A histidine on a surface loop marks one side of the binding site on this target, a transcriptional regulator. A lysine lies on the same loop, and next to it are a short helix bearing an isoleucine and an asparagine, and a second loop bearing a threonine. The binder is an 89-residue minibinder that meets this surface mainly with its first two helices. All structures and binding effects here are computational predictions, with no experimental measurements behind them.

Target sequence: MPIIIRLDALLAERKMTARELAQRIDITEANLSILKNGHAKAVRFSTLEAICRELKCQPGDLLGYEQER

Starting binder sequence: SLSPEEKELIKDIREITEFYEDYVEDEDEDSEEPLEFMKKQILKIALKLIKLRGDSRLRRIRRRMKRTKKSDRKKQLRLMREFLRVARQ

Structure prediction before any mutation:
Amino acid sequence: MPIIIRLDALLAERKMTARELAQRIDITEANLSILKNGHAKAVRFSTLEAICRELKCQPGDLLGYEQER
Amino acid sequence: SLSPEEKELIKDIREITEFYEDYVEDEDEDSEEPLEFMKKQILKIALKLIKLRGDSRLRRIRRRMKRTKKSDRKKQLRLMREFLRVARQ
Repeated sequence: MPIIIRLDALLAERKMTARELAQRIDITEANLSILKNGHAKAVRFSTLEAICRELKCQPGDLLGYEQER
Repeated sequence: SLSPEEKELIKDIREITEFYEDYVEDEDEDSEEPLEFMKKQILKIALKLIKLRGDSRLRRIRRRMKRTKKSDRKKQLRLMREFLRVARQ
């Protein structure tokens, strides 16, 4: 049952590209792509904090739990 | 010393390798798709670095990574780490 990171919607709401976010939080685009595609098994709290800071959101806005159907 | 472009490519590989490590440590057999995604990304990025430097050692390690069986995750991780060690020289 995957934990997901809802980046697409937040990026669209903030009118920010994935590339711009990656630059602001000092991670590579490949790193962010792994997070965005749900391929990360873990994520550091420091990464979550940086994303929330730049997208002006709470962790609960970013993280979701979606049952597979 | 490493150029800015080389540093960025090495950072790419290092960060992907860290995600790969998480899967090796948990021995999760249901996650072949993420591991193949990461392998393809690393092979592509490694090729860019190899073209910048023309380093035969990096070419040999990349070939070994490409040929490593999906079931041998520990060997793949060791090769990714070896690539990084050589790339930073």

Substitutions are always in the binder. Each variant is compared with the parent sequence, meaning the best design up to that point.

The model says Phe19Leu greatly weakens the interface. In the parent, this helix 1 ring lies against the target's Asn31, Ile34, Leu35 and Ala40, while the variant has no reliably predicted binding mode. Leucine may be too small to cover that patch, and it has no polar group to offer instead.

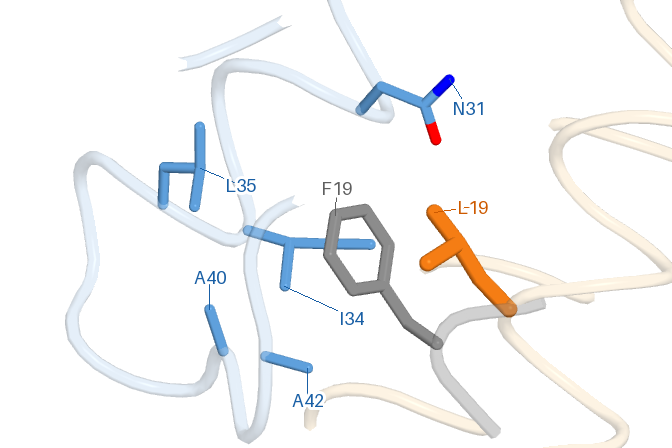
Phe19Leu beside target Asn31, Ile34, Leu35 and Ala40, with the old side chain in gray, the new one in orange and target residues in blue. Each close-up shows one of several predicted models, with close polar atoms joined by dashes; some don't hold up in repeat predictions, and the text doesn't count them.

In a word, the prediction for Glu8Tyr is better. The glutamate, early in helix 1, only grazes the target's Thr28. Tyrosine rests against that threonine and hydrogen bonds to the backbone of target Glu29, so a ring with a polar tip seems to suit this edge of the site. The substitution is carried forward.

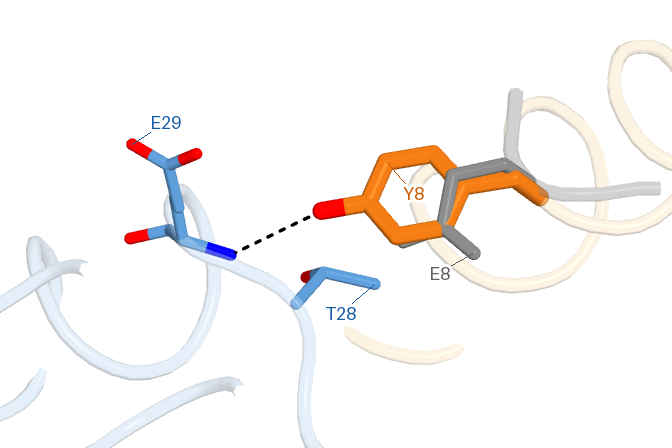
Glu8Tyr with target Thr28 and Glu29.

After Tyr23Asn, the binder is expected to show a large loss in affinity. The helix 1 tyrosine hydrogen bonds to the backbone of target His39 and lies against His39 and Lys41. Asparagine is probably too short to do the same, and the model cannot place the variant with confidence.

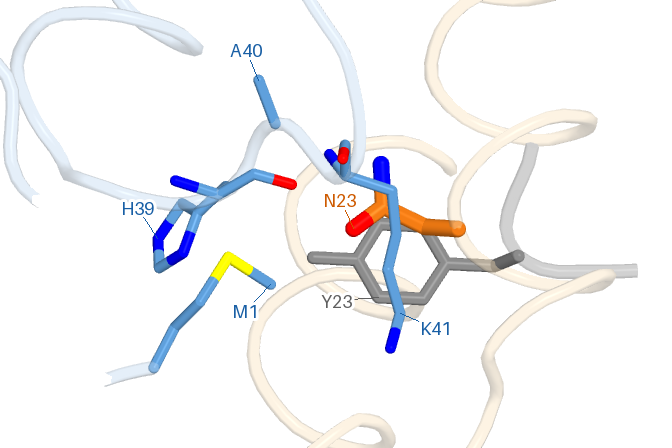
Tyr23Asn laid onto the parent's pose, with target His39, Ala40 and Lys41.

Together, Phe19Arg, Asp28Tyr and Glu33Ser leave the binder's predicted hold much looser, with no dependable pose. They put a charge in place of the ring beside target Ile34, remove a loop aspartate's salt bridge to target Lys41, and shorten a helix 2 side chain that touches target His39. Any of these could be responsible.

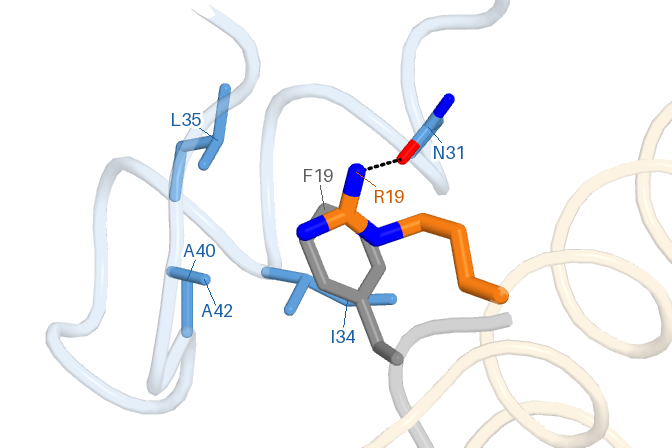
Phe19Arg with target Asn31, Ile34, Leu35 and Ala40.

Versus the parent sequence, Phe19Asn is predicted to bind better. Asparagine gives up the ring's contact with target Leu35 and Ala40, but stays against Ile34 and adds a hydrogen bond to Asn31, which may more than repay the lost surface. Elsewhere, binder Glu15 reaches target Ile27, binder Gln41 engages target Ala30 and Ile34, and binder Met38 leaves target His39. This variant becomes the parent.

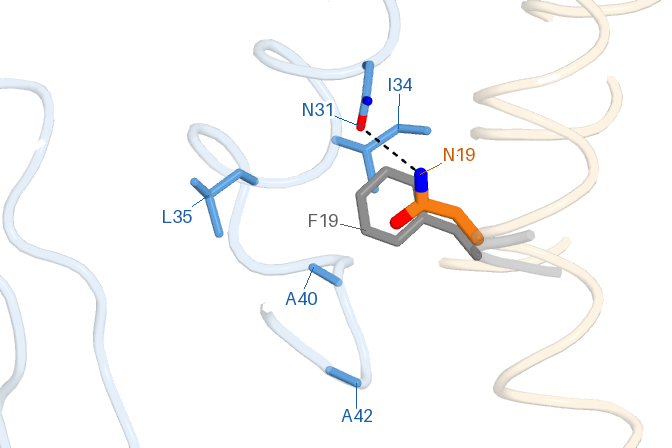
Phe19Asn with target Asn31, Ile34, Leu35 and Ala40.

Computationally, the binder carrying Leu35Ala compares unfavorably with the parent. Neither side chain at this helix 2 position keeps contact with the target, so the interface does not explain the loss. The leucine may help support the binder's own fold.

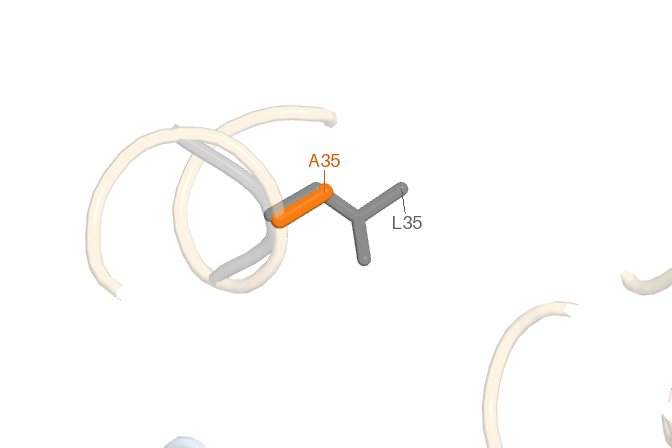
Leu35Ala, with no target residue near enough to draw.

The model says Ser56Arg leaves the interface about as strong as before. The position is on helix 3, and neither serine nor the longer, charged arginine makes a lasting contact with the target. The parent keeps serine.

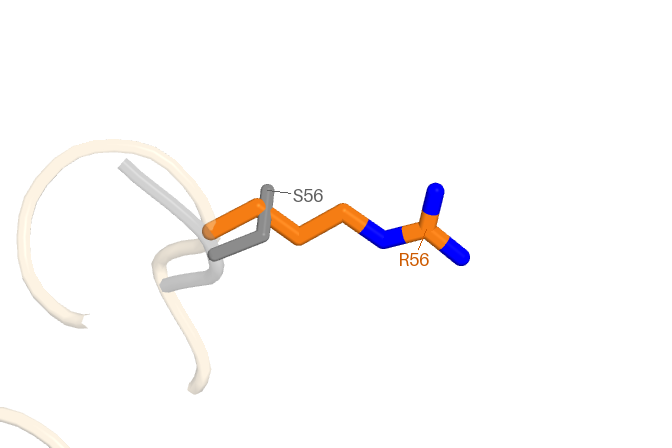
Ser56Arg, with no target residue close by.

The one-word forecast for Met38Ile, Ile45Ser and Lys48Arg combined is better. All are in helix 2. Isoleucine 38 sits against target Ile34 as methionine did, serine 45 gives up a faint contact with target Ala30, and position 48 stays clear of the target. Binder Gln41 also loses its grip on target Ala30 and Ile34. These contacts do not account for the gain, and no single substitution can be credited. All three are carried forward.

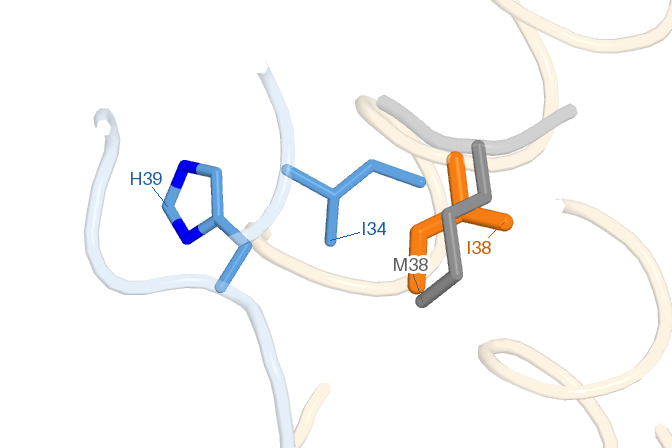
Met38Ile with target Ile34 and His39.

With Asp26Asn, predicted affinity is roughly level with the parent's. Both side chains at this helix 1 position lie against target Lys41. The negative charge seems dispensable here, perhaps because binder Asp28 is available to pair with that lysine. The parent is unchanged.

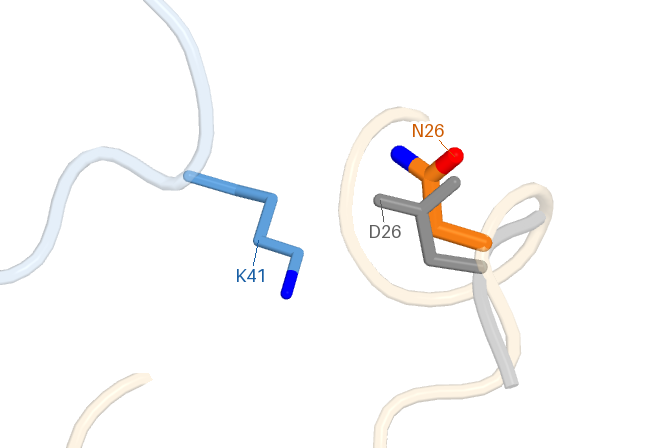
Binder Asp26Asn with target Lys41.

Gln41Ser leaves the modelled hold about as it was. In the current parent, this helix 2 glutamine only brushes target Ala30 and Ile34, so little appears to be lost when the shorter serine stops reaching them. Glutamine stays.

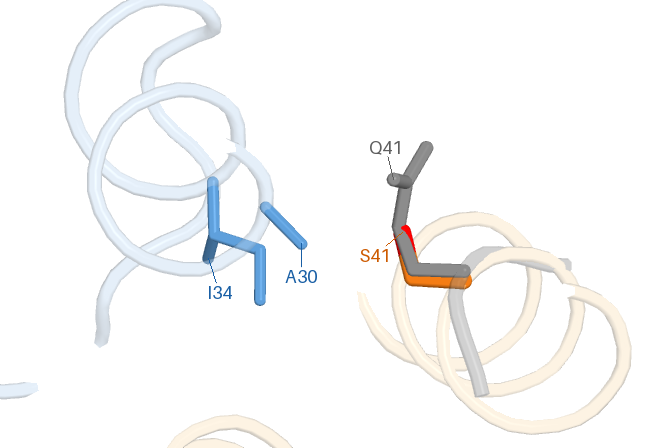
Binder Gln41Ser with target Ala30 and Ile34.

Against the parent sequence, Glu15Met is predicted to bind far worse. The helix 1 glutamate hydrogen bonds to the backbone and side chain of target Thr28 and to target Asn31. Methionine still touches target Ile27 and Asn31 but makes none of those bonds, and binder Lys11 loses contact with target Thr28. This spot evidently needs hydrogen-bond acceptors, which a nonpolar chain of similar length cannot replace.

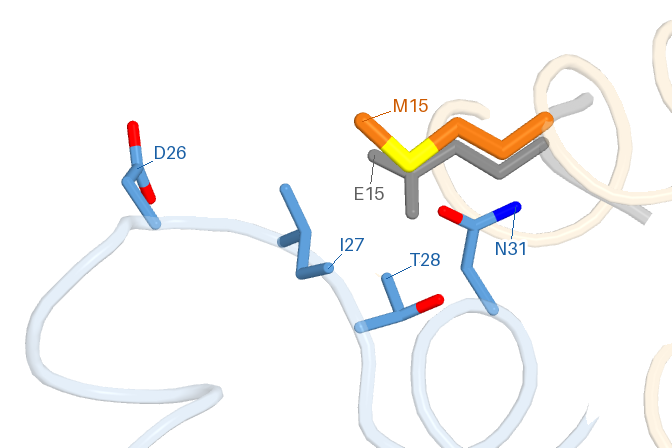
Glu15Met with target Asp26, Ile27, Thr28 and Asn31.

In the calculations, the binder carrying Asn19Tyr binds comparably to the parent. Tyrosine keeps the hydrogen bond to target Asn31 and the contact with Ile34, and again covers Leu35 and Ala40. Binder Lys11 also gains contact with target Ile27, and binder Glu18 forms a salt bridge with target Arg44. The extra contacts bring no clear gain, suggesting that the shared hydrogen bond matters more than added bulk. Asparagine is retained.

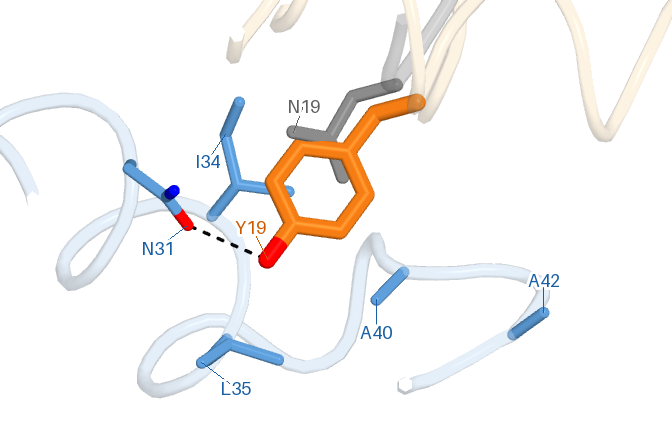
Asn19Tyr with target Asn31, Ile34, Leu35 and Ala40.

According to the model, Tyr23Met severely weakens the interface, and the variant's placement becomes uncertain. The parent's tyrosine spans target His39, Ala40 and Lys41 and bonds to the His39 backbone. Methionine has length but neither ring nor hydroxyl. Taken with the asparagine variant, this suggests the loop needs tyrosine's broad face, its far-reaching hydrogen bond, or both.

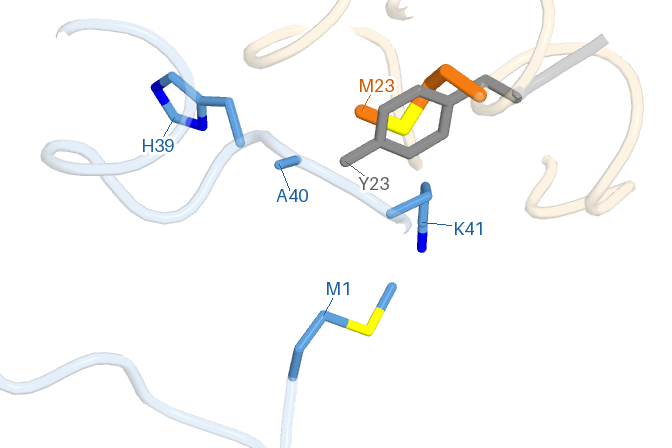
Tyr23Met with target His39, Ala40 and Lys41.

Summed up in a word, Asp12Glu is predicted to be better. The helix 1 aspartate touches and hydrogen bonds to target Thr28. Glutamate still touches Thr28, but also reaches target Ala30 and bonds to its backbone instead, while binder Glu15 settles against Thr28. The extra methylene probably lets the carboxylate reach an exposed backbone NH near the start of the target helix. Glu12 joins the parent sequence.

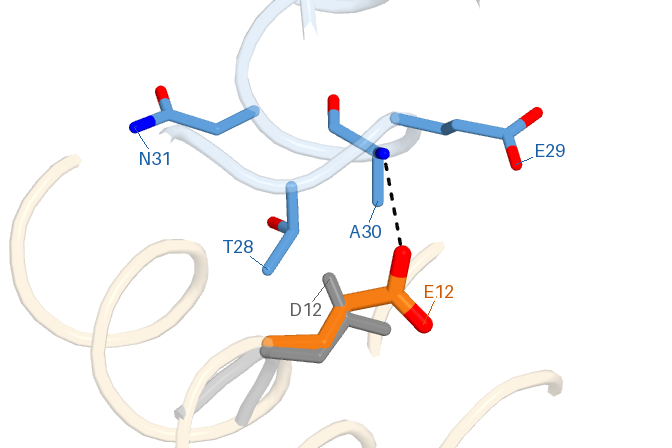
Asp12Glu with target Thr28, Glu29, Ala30 and Asn31.

After Asn19Asp, the binder is expected to lose affinity. Aspartate remains against target Ile34 but drops the hydrogen bond to target Asn31. Binder Glu15 also loses its own bond to Asn31 and its contact with target Ile27, although binder Gln41 regains target Ile34. Aspartate cannot donate a hydrogen bond, and its charge may disturb Glu15, a helical turn away.

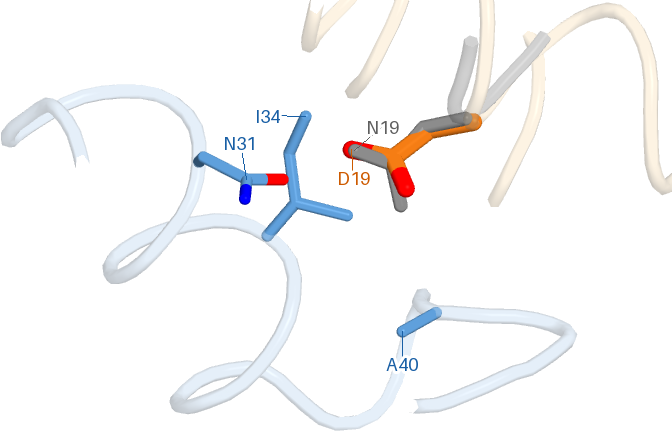
Asn19Asp with target Asn31, Ile34 and Ala40.

Tyr8Phe, Glu15Gln and Ile38Leu together leave the predicted hold far looser, and no trustworthy pose emerges. They remove the hydroxyl from the ring that bonds to target Glu29, neutralize the glutamate bound to target Thr28 and Asn31, and reshape a side chain touching target Ile34. The methionine variant makes position 15 a plausible culprit, but the effects cannot be separated.

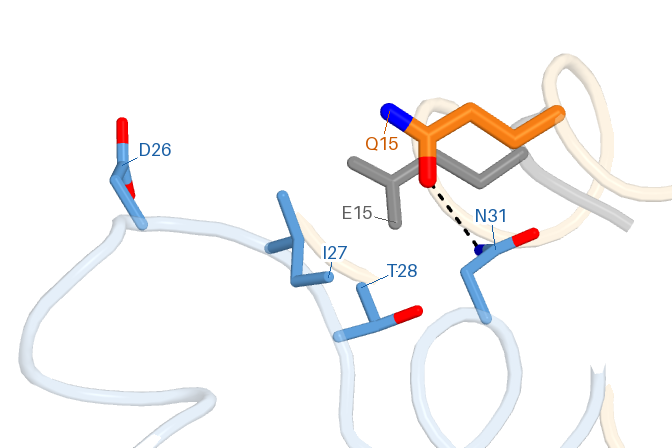
Glu15Gln with target Asp26, Ile27, Thr28 and Asn31.

Compared with the parent sequence, Phe37Leu binds worse in the model. The helix 2 phenylalanine bridges target Ile34, Asn37 and His39, whereas leucine reaches only His39. Other contacts go too: binder Glu12's bond to target Ala30, binder Glu33's contact with target His39, and binder Ile38's with target Ile34. The large ring probably helps seat both binder helices.

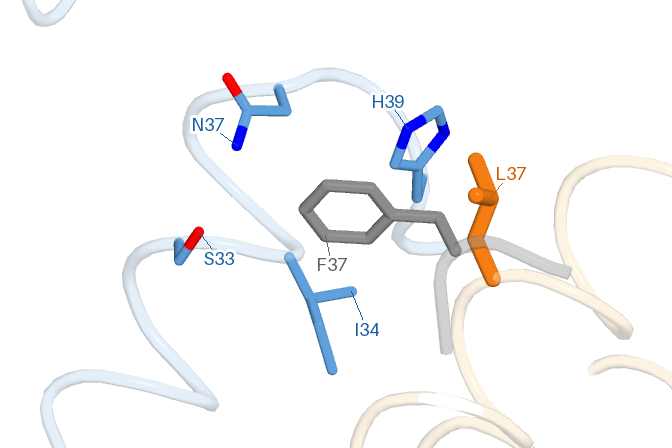
Phe37Leu with target Ser33, Ile34, Asn37 and His39.

The best design overall carries Glu8Tyr, Asp12Glu, Phe19Asn, Met38Ile, Ile45Ser and Lys48Arg. It is predicted to bind far better than the starting design, and its interface is modelled with confidence.

Final binder sequence: SLSPEEKYLIKEIREITENYEDYVEDEDEDSEEPLEFIKKQILKSALRLIKLRGDSRLRRIRRRMKRTKKSDRKKQLRLMREFLRVARQ

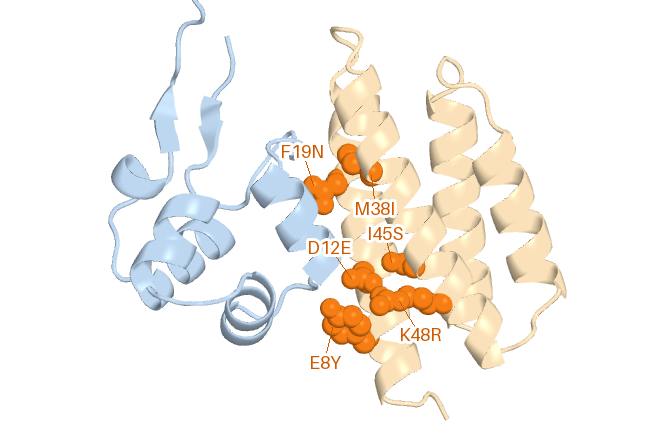
The final complex, with the target in pale blue, the binder in pale orange and side chains that differ from the start as orange spheres.

Around the target's Thr28 to Asn31, the predictions favor polar side chains long enough to reach the backbone: Tyr8, Glu12 and especially Glu15, with binder Lys11 pairing with target Asp26 alongside. At binder position 19 they favor a neutral side chain that hydrogen bonds to target Asn31 while touching Ile34, either asparagine or tyrosine.

Toward the target's Ile34 and His39, they favor aromatic rings, with Tyr23 along the histidine loop and Phe37 spanning helix and loop. Binder Ile16 and Ile38 add nonpolar cover for Ile34. Acidic residues surround target Lys41, though the charge at binder position 26 appears optional, and positions 41 and 56 tolerate the changes tried.

The predictions argue against a nonpolar residue at binder position 15, leucine or aspartate at 19, smaller non-aromatic side chains at 23 or 37, and trimming binder Leu35 to alanine, even though it makes no steady contact with the target.